User: The target is a BLUF domain-containing protein from Flavobacteriaceae.

Target sequence: MIHTICYTSKTNNLSKEAVEAIFAKTYTNNSLKNITGILLHGMDDFFQVLEGPEDVIVPLFEDVICKDERHSDIFTIINKPKPKALFANYSSTFNIVRNADQLENLKLYLRANKESTTAEKMQRLLEPFLIVL

Starting nanobody, numbered sequentially along the chain: QVQLQESGGGLVQAGGSLRLSCAASGSVSSLYLVGWYRQAPGKQRELVAHSYLSGFTIYADSVKGRFTISRDNAKNTVYLQMNSLKPEDTAVYYCNALILTTSGDKGKYWGQGTQVTVSS

Here is the predicted structure of the unmutated complex.
């Protein structure tokens, strides 16, 4: 079983430099811990999916992500075990989505994985990011 | 200039209902993502509900089954129907929207809030 957390949050005018610093640190730390998933930022929102062992994912979310003052209004959409990681075949590392082309590639991947309930929810939740990126 | 204005708050007894409205005015072409948030004294603001342009909606677990978000795109207005109200629903309620302006710009806007007080 792979633990999956999917959440959205608000950053309230975080600078581009601060967002890039978060992206770089998240990519490095999550890839080193064999966490798969995505992080994206559009205007004043984060959207993130984290996949991995429960004893890695849950403490990361509760003790680090939820306590990070750089974002607020954290809303958890998924927080439970899943049969498999949705992003296992997407990339060998954690993924940062920075632009419209990368977001379009993510959409194509989710469409190819429609049987996943995580993929179905993500397609709907990505709507505002498709508008702003 | 785009502005969001909430209305419909007030004092209500536990078990009662209120309907909040959020009207977008000014150079508004379209509403995309719309949400209701609330903040109780001494607490962090929290999401109550989102309405996506596609018609998809999400709700916080604490309000699911009691609150319904809806919209009237012709009037650029979003509603929150709140049923079976509880004292813990007491908060200032804010709307937030991703708006396309008539000049083609996109922005996120917040209303000033409306107080909801639920007495026991």
């Amino acid at each position: 079983m792979i633990h999956t957390i999917c959440y959205t949050s608000k950053t309230n005018n975080l600078s581009k430099e601060a967002v890039e610093a978060i992206f770089a640190k998240t990519y490095t730390n999550n890839s080193l811990k064999n966490i798969t998933g995505i992080l994206l930022h559009g205007m004043d929102d984060f959207f993130q999916v984290l996949e991995g062992p429960e004893d890695v994912i849950v403490p990361l979310f509760e003790d680090v992500i939820c306590k990070d003052e750089r974002h607020s209004d954290i809303f958890t959409i998924i927080n439970k075990p899943k049969p498999k990681a949705l992003f296992a075949n997407y990339s060998s590392t954690f993924n940062i989505v920075r632009n419209a082309d990368q977001l379009e590639n993510l959409k194509l991947y989710l469409r190819a994985n429609k049987e996943s309930t995580t993929a179905e929810k993500m397609q709907r939740l990505l709507e505002p990011f498709l508008i702003v990126l | 200039q785009v502005q969001l204005q909430e209305s419909g708050g007030g004092l209500v007894q536990a078990g009662g209902s209120l309907r909040l409205s959020c009207a977008a005015s000014g150079s508004v072409s379209s509403l995309y993502l719309v949400g209701w948030y609330r903040q109780a004294p001494g607490k962090q603001r929290e999401l109550v509900a989102h309405s996506y342009l596609s018609g998809f909606t999400i709700y916080a677990d604490s309000v699911k089954g009691r609150f319904t978000i809806s919209r009237d795109n012709a009037k650029n207005t979003v509603y929150l129907q709140m049923n079976s109200l509880k004292p813990e629903d007491t908060a200032v309620y804010y709307c937030n929207a991703l708006i396309l302006t008539t000049s083609g710009d996109k922005g996120k806007y917040w209303g000033q809030g409306t107080q909801v007080t639920v007495s026991s």

Advisor: All structures and outcomes here are computational predictions of the interface, and none has been checked by experiment.

User: What does Tyr59Phe do in the nanobody's CDR2?

Advisor: It is predicted to improve binding, and this design becomes the reference. With or without its hydroxyl, the ring only grazes the target's Phe75. Elsewhere, the binder's Lys108 gains packing against the target's Asp44, but the local contacts do not explain the benefit.

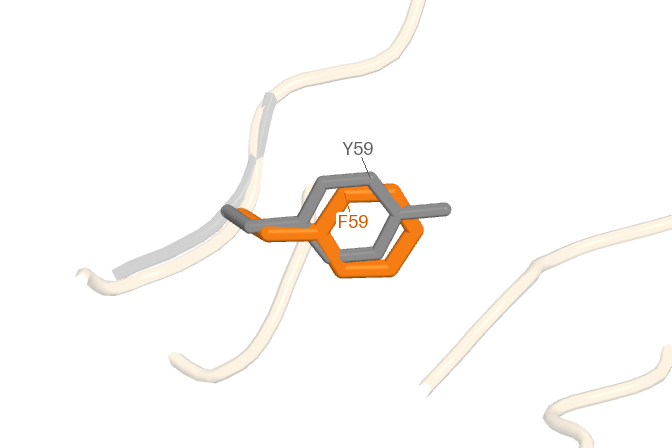
Tyr59Phe, with the old side chain in gray and the new in orange; target residues, blue in these close-ups, are too distant to appear here. Only one of the repeated predictions is pictured each time, with dashes for its possible hydrogen bonds; only those that persist from model to model count as bonds in the text.

User: What about Leu33Thr in CDR1, with Ser54Asn and Phe56Tyr in CDR2?

Advisor: The design underperforms badly in silico, yielding no reliable binding pose. In the reference, Leu33 rests on the target's Pro128, Ser54 hydrogen-bonds to its Glu127, and Phe56 lies against its Arg124 and Leu125. Added polarity or a bulkier residue 54 could disturb this helical patch, but the effects cannot be separated.

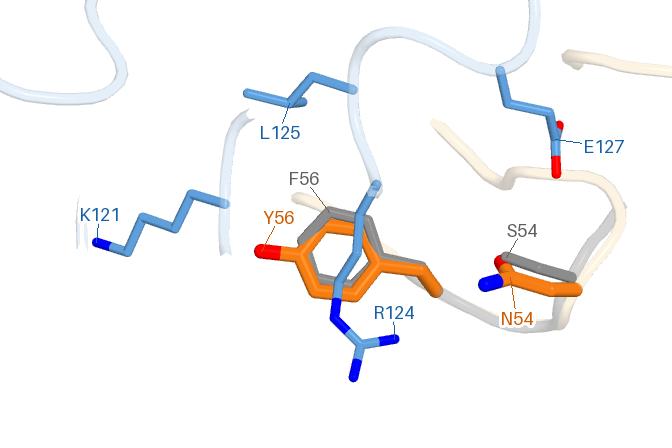
Phe56Tyr and Ser54Asn laid onto the reference pose, near the target's Lys121, Arg124, Leu125 and Glu127.

User: And Tyr52Gln, Ser54Glu and Phe56Tyr, all in CDR2?

Advisor: Predicted affinity decreases sharply, and no dependable pose emerges. Tyr52 normally covers the target's Leu125, Glu127 and Pro128. Glutamine removes that ring, while glutamate at 54 would bring a negative charge toward Glu127. Either could hurt, as could the new hydroxyl at 56.

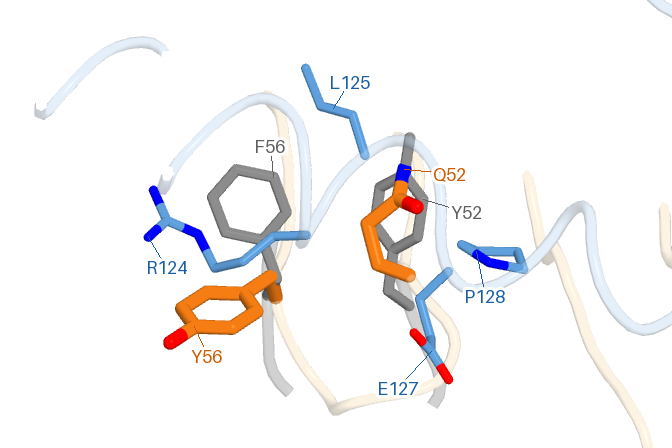
Tyr52Gln and Phe56Tyr with the target's Arg124, Leu125, Glu127 and Pro128.

User: How does Tyr52Asn fare alone?

Advisor: It is predicted to destabilize the complex severely, leaving the nanobody without a credible placement. A short, polar amide probably cannot replace the broad ring that covers the target's nonpolar Leu125 and Pro128.

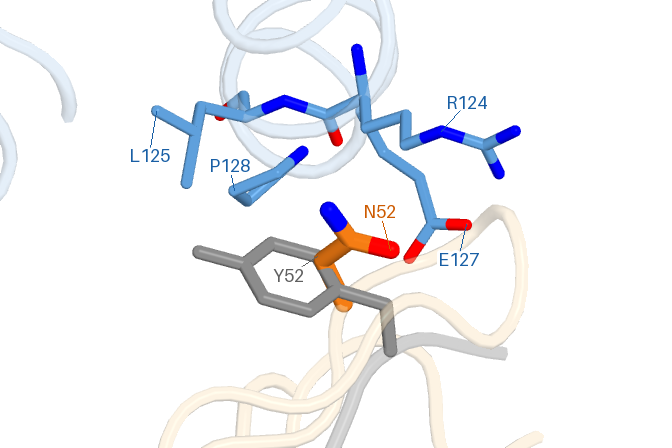
Tyr52Asn superimposed on the reference pose, beside the target's Arg124, Leu125, Glu127 and Pro128.

User: What happens with Ile58Val in CDR2?

Advisor: Predicted affinity is essentially unchanged, so the reference keeps isoleucine. Both branched, hydrophobic side chains pack against Phe75 on a target strand, suggesting that the extra carbon is dispensable.

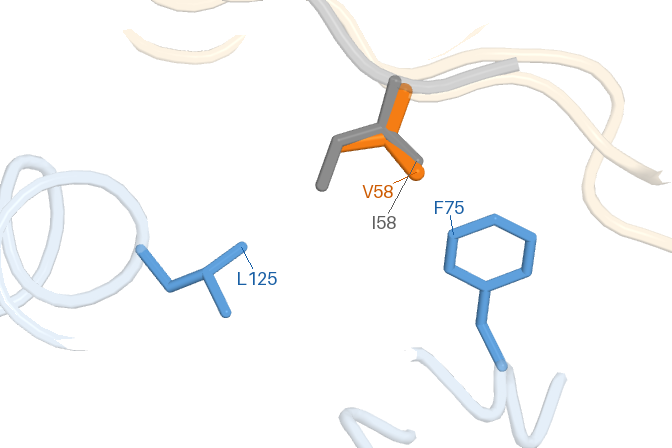
Ile58Val with the target's Phe75 and Leu125.

User: And Gly107Tyr in CDR3?

Advisor: It performs about as well as the reference in silico and is not kept. Glycine only brushes the target's Met43, and tyrosine does no more. The large ring apparently fits without finding a useful partner.

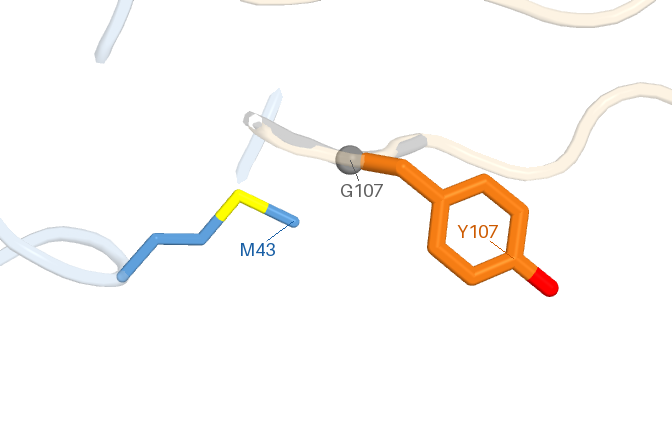
Gly107Tyr near the target's Met43.

User: What comes of combining Tyr32Asn in CDR1 with Tyr52His and Ser54Arg?

Advisor: The combination is predicted to impair binding greatly, and no trustworthy pose remains. It replaces the ring that meets the target's Ile131, the ring over its Leu125 and Pro128, and the serine bonded to its Glu127. Arginine could in principle pair with that glutamate, but any such benefit fails to rescue the design.

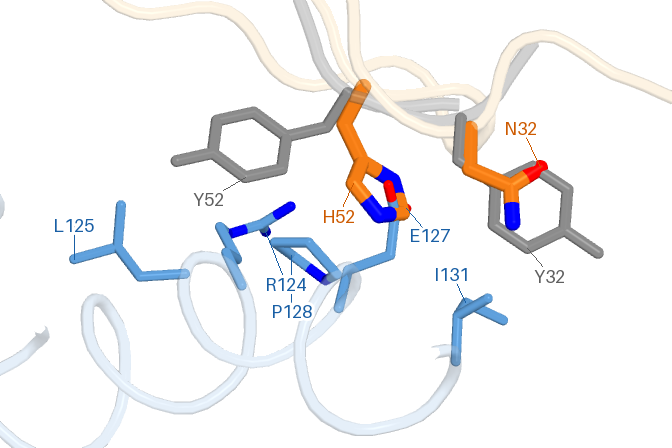
Tyr52His and Tyr32Asn laid onto the reference pose, with the target's Arg124, Leu125, Glu127, Pro128 and Ile131.

User: How about His50Tyr, Phe56Leu and Ile58Val in CDR2?

Advisor: This design outperforms the reference in silico and replaces it, carrying all three substitutions forward. His50 barely reaches the target's Thr8, whereas Tyr50 packs against both Thr8 and Phe75. Leu56 preserves the contacts with the target's Arg124 and Leu125, and Val58 now meets its Ile77 as well as Phe75.

Fuller coverage of the target's strands may outweigh the loss of the binder's Lys108 contacts with Asp44, including a salt bridge. Ile58Val was neutral alone, but no single substitution can be credited.

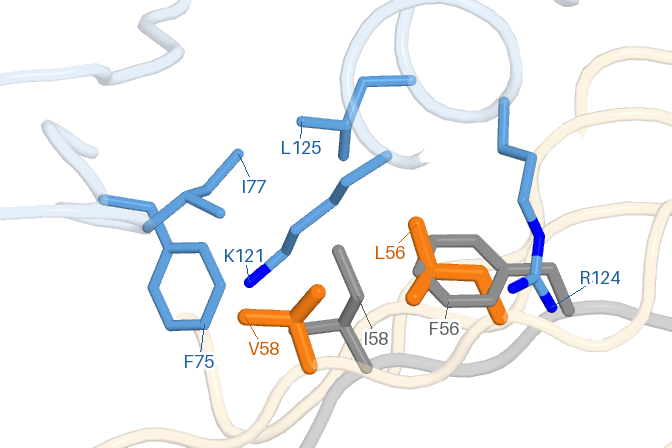
Phe56Leu and Ile58Val with the target's Phe75, Ile77, Lys121, Arg124 and Leu125.

User: What does Ser54Lys do?

Advisor: Predicted affinity decreases steeply. In the current reference, the backbone of Ser54 hydrogen-bonds to the target's Glu127, and lysine trades that bond for a salt bridge to the same residue. A flexible, probably exposed charge pair seems a poor replacement for the close backbone contact that a small residue permits.

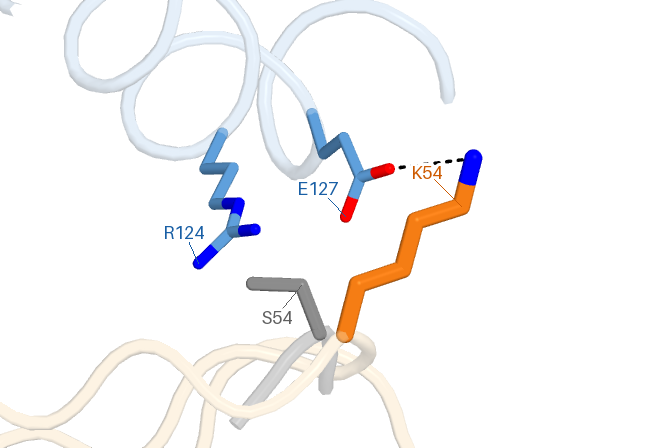
Ser54Lys with the target's Arg124 and Glu127.

User: And lysine at position 52, Tyr52Lys?

Advisor: It is predicted to destabilize the complex heavily, with no convincing pose. Tyrosine's packing partners here are the target's Leu125 and Pro128. Lysine has a long carbon chain, but it lacks a flat face and would likely bring a charge onto this nonpolar surface.

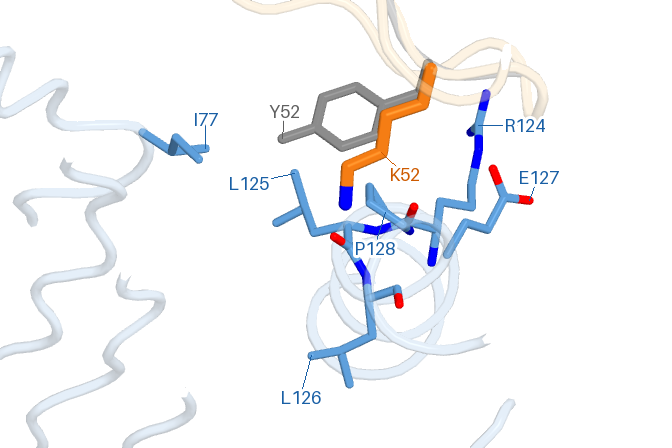
Tyr52Lys placed on the reference pose, among the target's Ile77, Arg124, Leu125, Leu126, Glu127 and Pro128.

User: What is the effect of Leu53Gly in CDR2?

Advisor: Predicted binding stays about level, and leucine remains. Leu53 makes only glancing contact with the target's Glu127, while glycine offers it a backbone hydrogen bond. The leucine side chain may contribute little, or the new bond may offset glycine's greater flexibility.

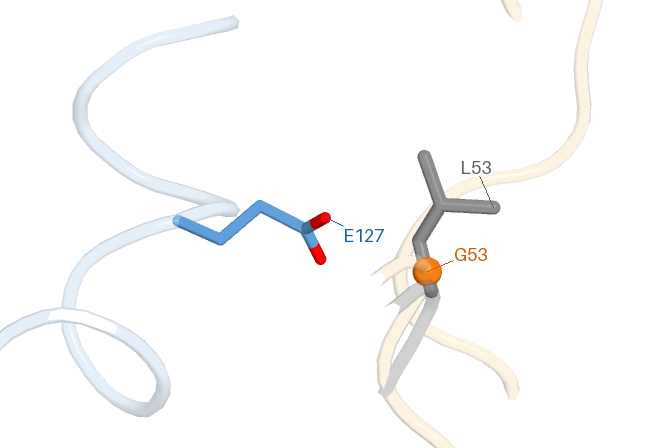
Leu53Gly beside the target's Glu127.

User: How does Ser54Tyr compare?

Advisor: It underperforms by a wide margin in silico. The backbone hydrogen bond to the target's Glu127 disappears, and the ring merely skims its Arg124. The binder's Tyr50 also loses its packing on the target's Thr8. As with lysine, a large side chain here appears to shift the loop away from its preferred fit.

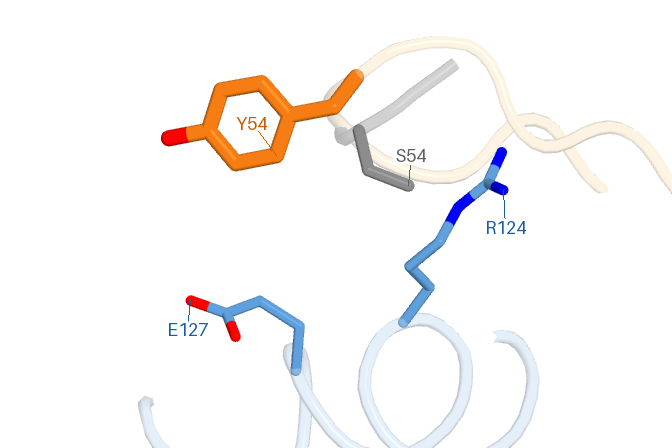
Ser54Tyr with the target's Arg124 and Glu127.

User: What about Leu53Ile?

Advisor: This substitution is predicted to stabilize the complex, and the design becomes the reference. Isoleucine packs against the target's Glu127, which leucine hardly reaches, and the neighboring Ser54 regains a side-chain hydrogen bond to that glutamate. Branching closer to the backbone may help position the loop for both interactions.

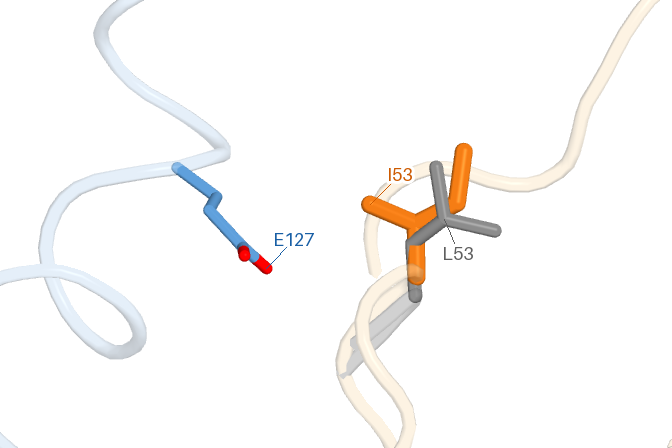
Leu53Ile next to the target's Glu127.

User: What if Phe59Tyr restores the original residue?

Advisor: The reversal is predicted to impair binding substantially. Either ring still only grazes the target's Phe75, but contacts change elsewhere. The binder loses hydrogen bonds from Tyr37 to the target's Lys10 and from the Ser54 backbone to Glu127, along with Tyr50's packing on Thr8. New packing between its Lys106 and the target's Val132 does not compensate. Position 59 may act indirectly on how the nanobody sits.

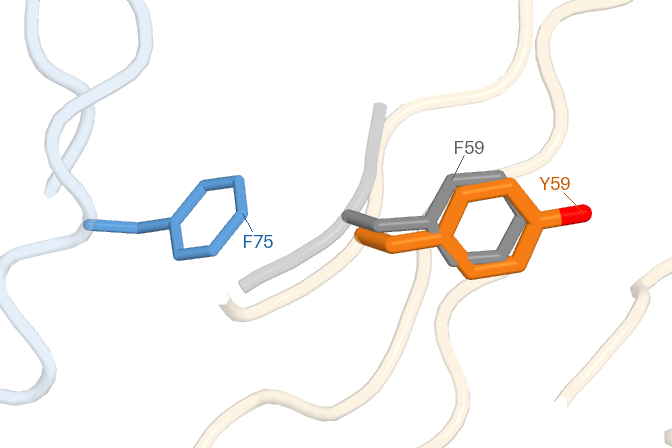
Phe59Tyr near the target's Phe75.

User: And Tyr32Phe together with Tyr52Gln and Ser54Lys?

Advisor: Predicted affinity decreases drastically, and no reliable pose is found. Phenylalanine could plausibly retain Tyr32's contact with the target's Ile131. However, the design also gives up the ring over Leu125 and Pro128 and the serine that bonds to Glu127 and touches Arg124. Ser54Lys was already damaging alone, so this says little about Phe32.

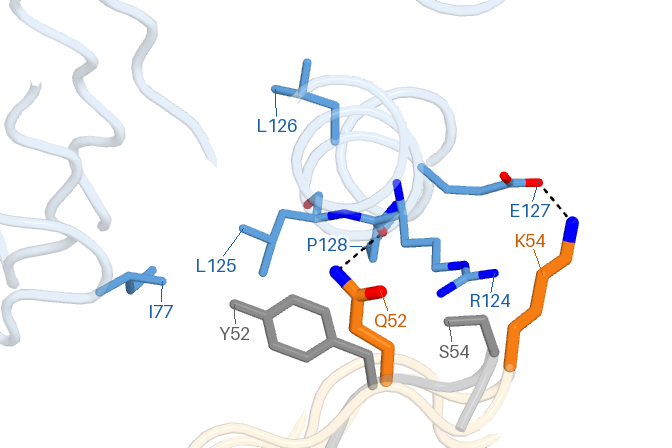
Tyr52Gln and Ser54Lys with the target's Ile77, Arg124, Leu125, Leu126, Glu127 and Pro128.

User: What does Tyr52Glu give?

Advisor: It underperforms severely in silico, again without a dependable pose. Glutamate removes the aromatic cover from the target's Leu125 and Pro128 and may repel its Glu127. Since neutral asparagine and positive lysine also fare poorly, the lost hydrophobic packing is the likelier common cause.

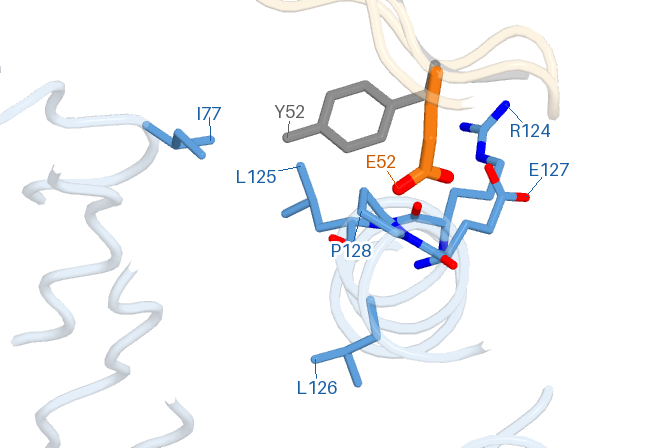
Tyr52Glu overlaid on the reference pose, near the target's Ile77, Arg124, Leu125, Leu126, Glu127 and Pro128.

User: How do Tyr32Ile, Leu56His and Lys106Asp fare together?

Advisor: They are predicted to destabilize the complex greatly, and no credible pose results. In the reference, Tyr32 and CDR3's Lys106 both pack on the target's Ile131, and Lys106 also hydrogen-bonds to its backbone. Aspartate is shorter and cannot ordinarily donate that bond, while histidine makes the contact with the target's Arg124 and Leu125 more polar. Which change matters most is unresolved.

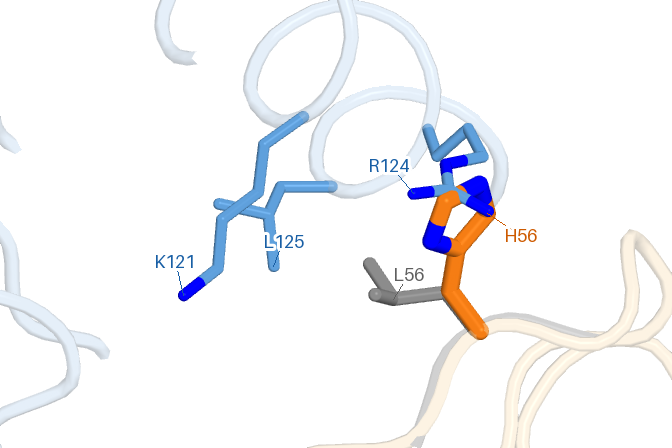
Leu56His laid onto the reference pose, with the target's Lys121, Arg124 and Leu125.

User: Which design comes out best overall?

Advisor: It is the one carrying His50Tyr, Leu53Ile, Phe56Leu, Ile58Val and Tyr59Phe, all in CDR2. It far outperforms the starting nanobody in silico, and its interface is predicted with confidence.

Its sequence: QVQLQESGGGLVQAGGSLRLSCAASGSVSSLYLVGWYRQAPGKQRELVAYSYISGLTVFADSVKGRFTISRDNAKNTVYLQMNSLKPEDTAVYYCNALILTTSGDKGKYWGQGTQVTVSS

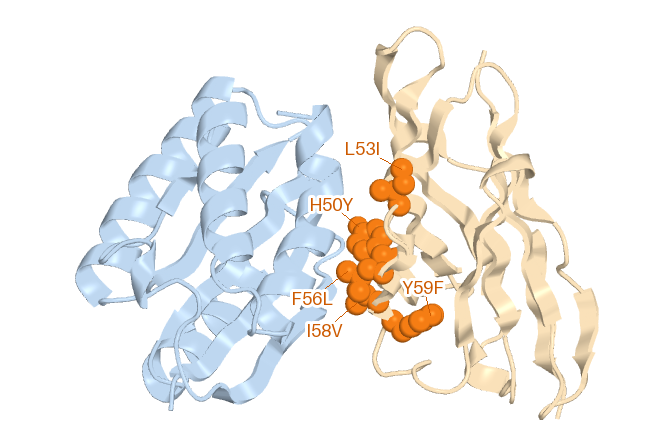
The whole final complex, with the target in pale blue, the binder in pale orange and the side chains that differ from the start as orange spheres.

User: What does this target want from a binder?

Advisor: The predictions favor hydrophobic coverage of the target's helical surface, with close hydrogen bonding to its Glu127. On the binder, that means tyrosine at 52 over Leu125 and Pro128, a small serine at 54 bonding to Glu127, and isoleucine at 53 packing against that glutamate. Leucine at 56 meets Arg124 and Leu125.

On the target's strands, the favored design places Tyr50 and Val58 against the patch formed by Thr8, Phe75 and Ile77, with framework Leu47 also on Phe75. Phenylalanine is preferred to tyrosine at 59 despite scant direct contact.

The binder's Tyr32, Leu33, Leu98 and Lys106 cover the target's surface around Pro128 and Ile131. Its Tyr37 hydrogen-bonds to the target's Lys10, while Arg45 and Lys108 form salt bridges with the target's Asp73 and Asp45, respectively. None of these binder residues is varied alone, so their individual importance is uncertain.

The predictions argue most clearly against replacing the ring at 52 with an amide or a charge, enlarging residue 54 even to gain a salt bridge, and restoring the hydroxyl at 59.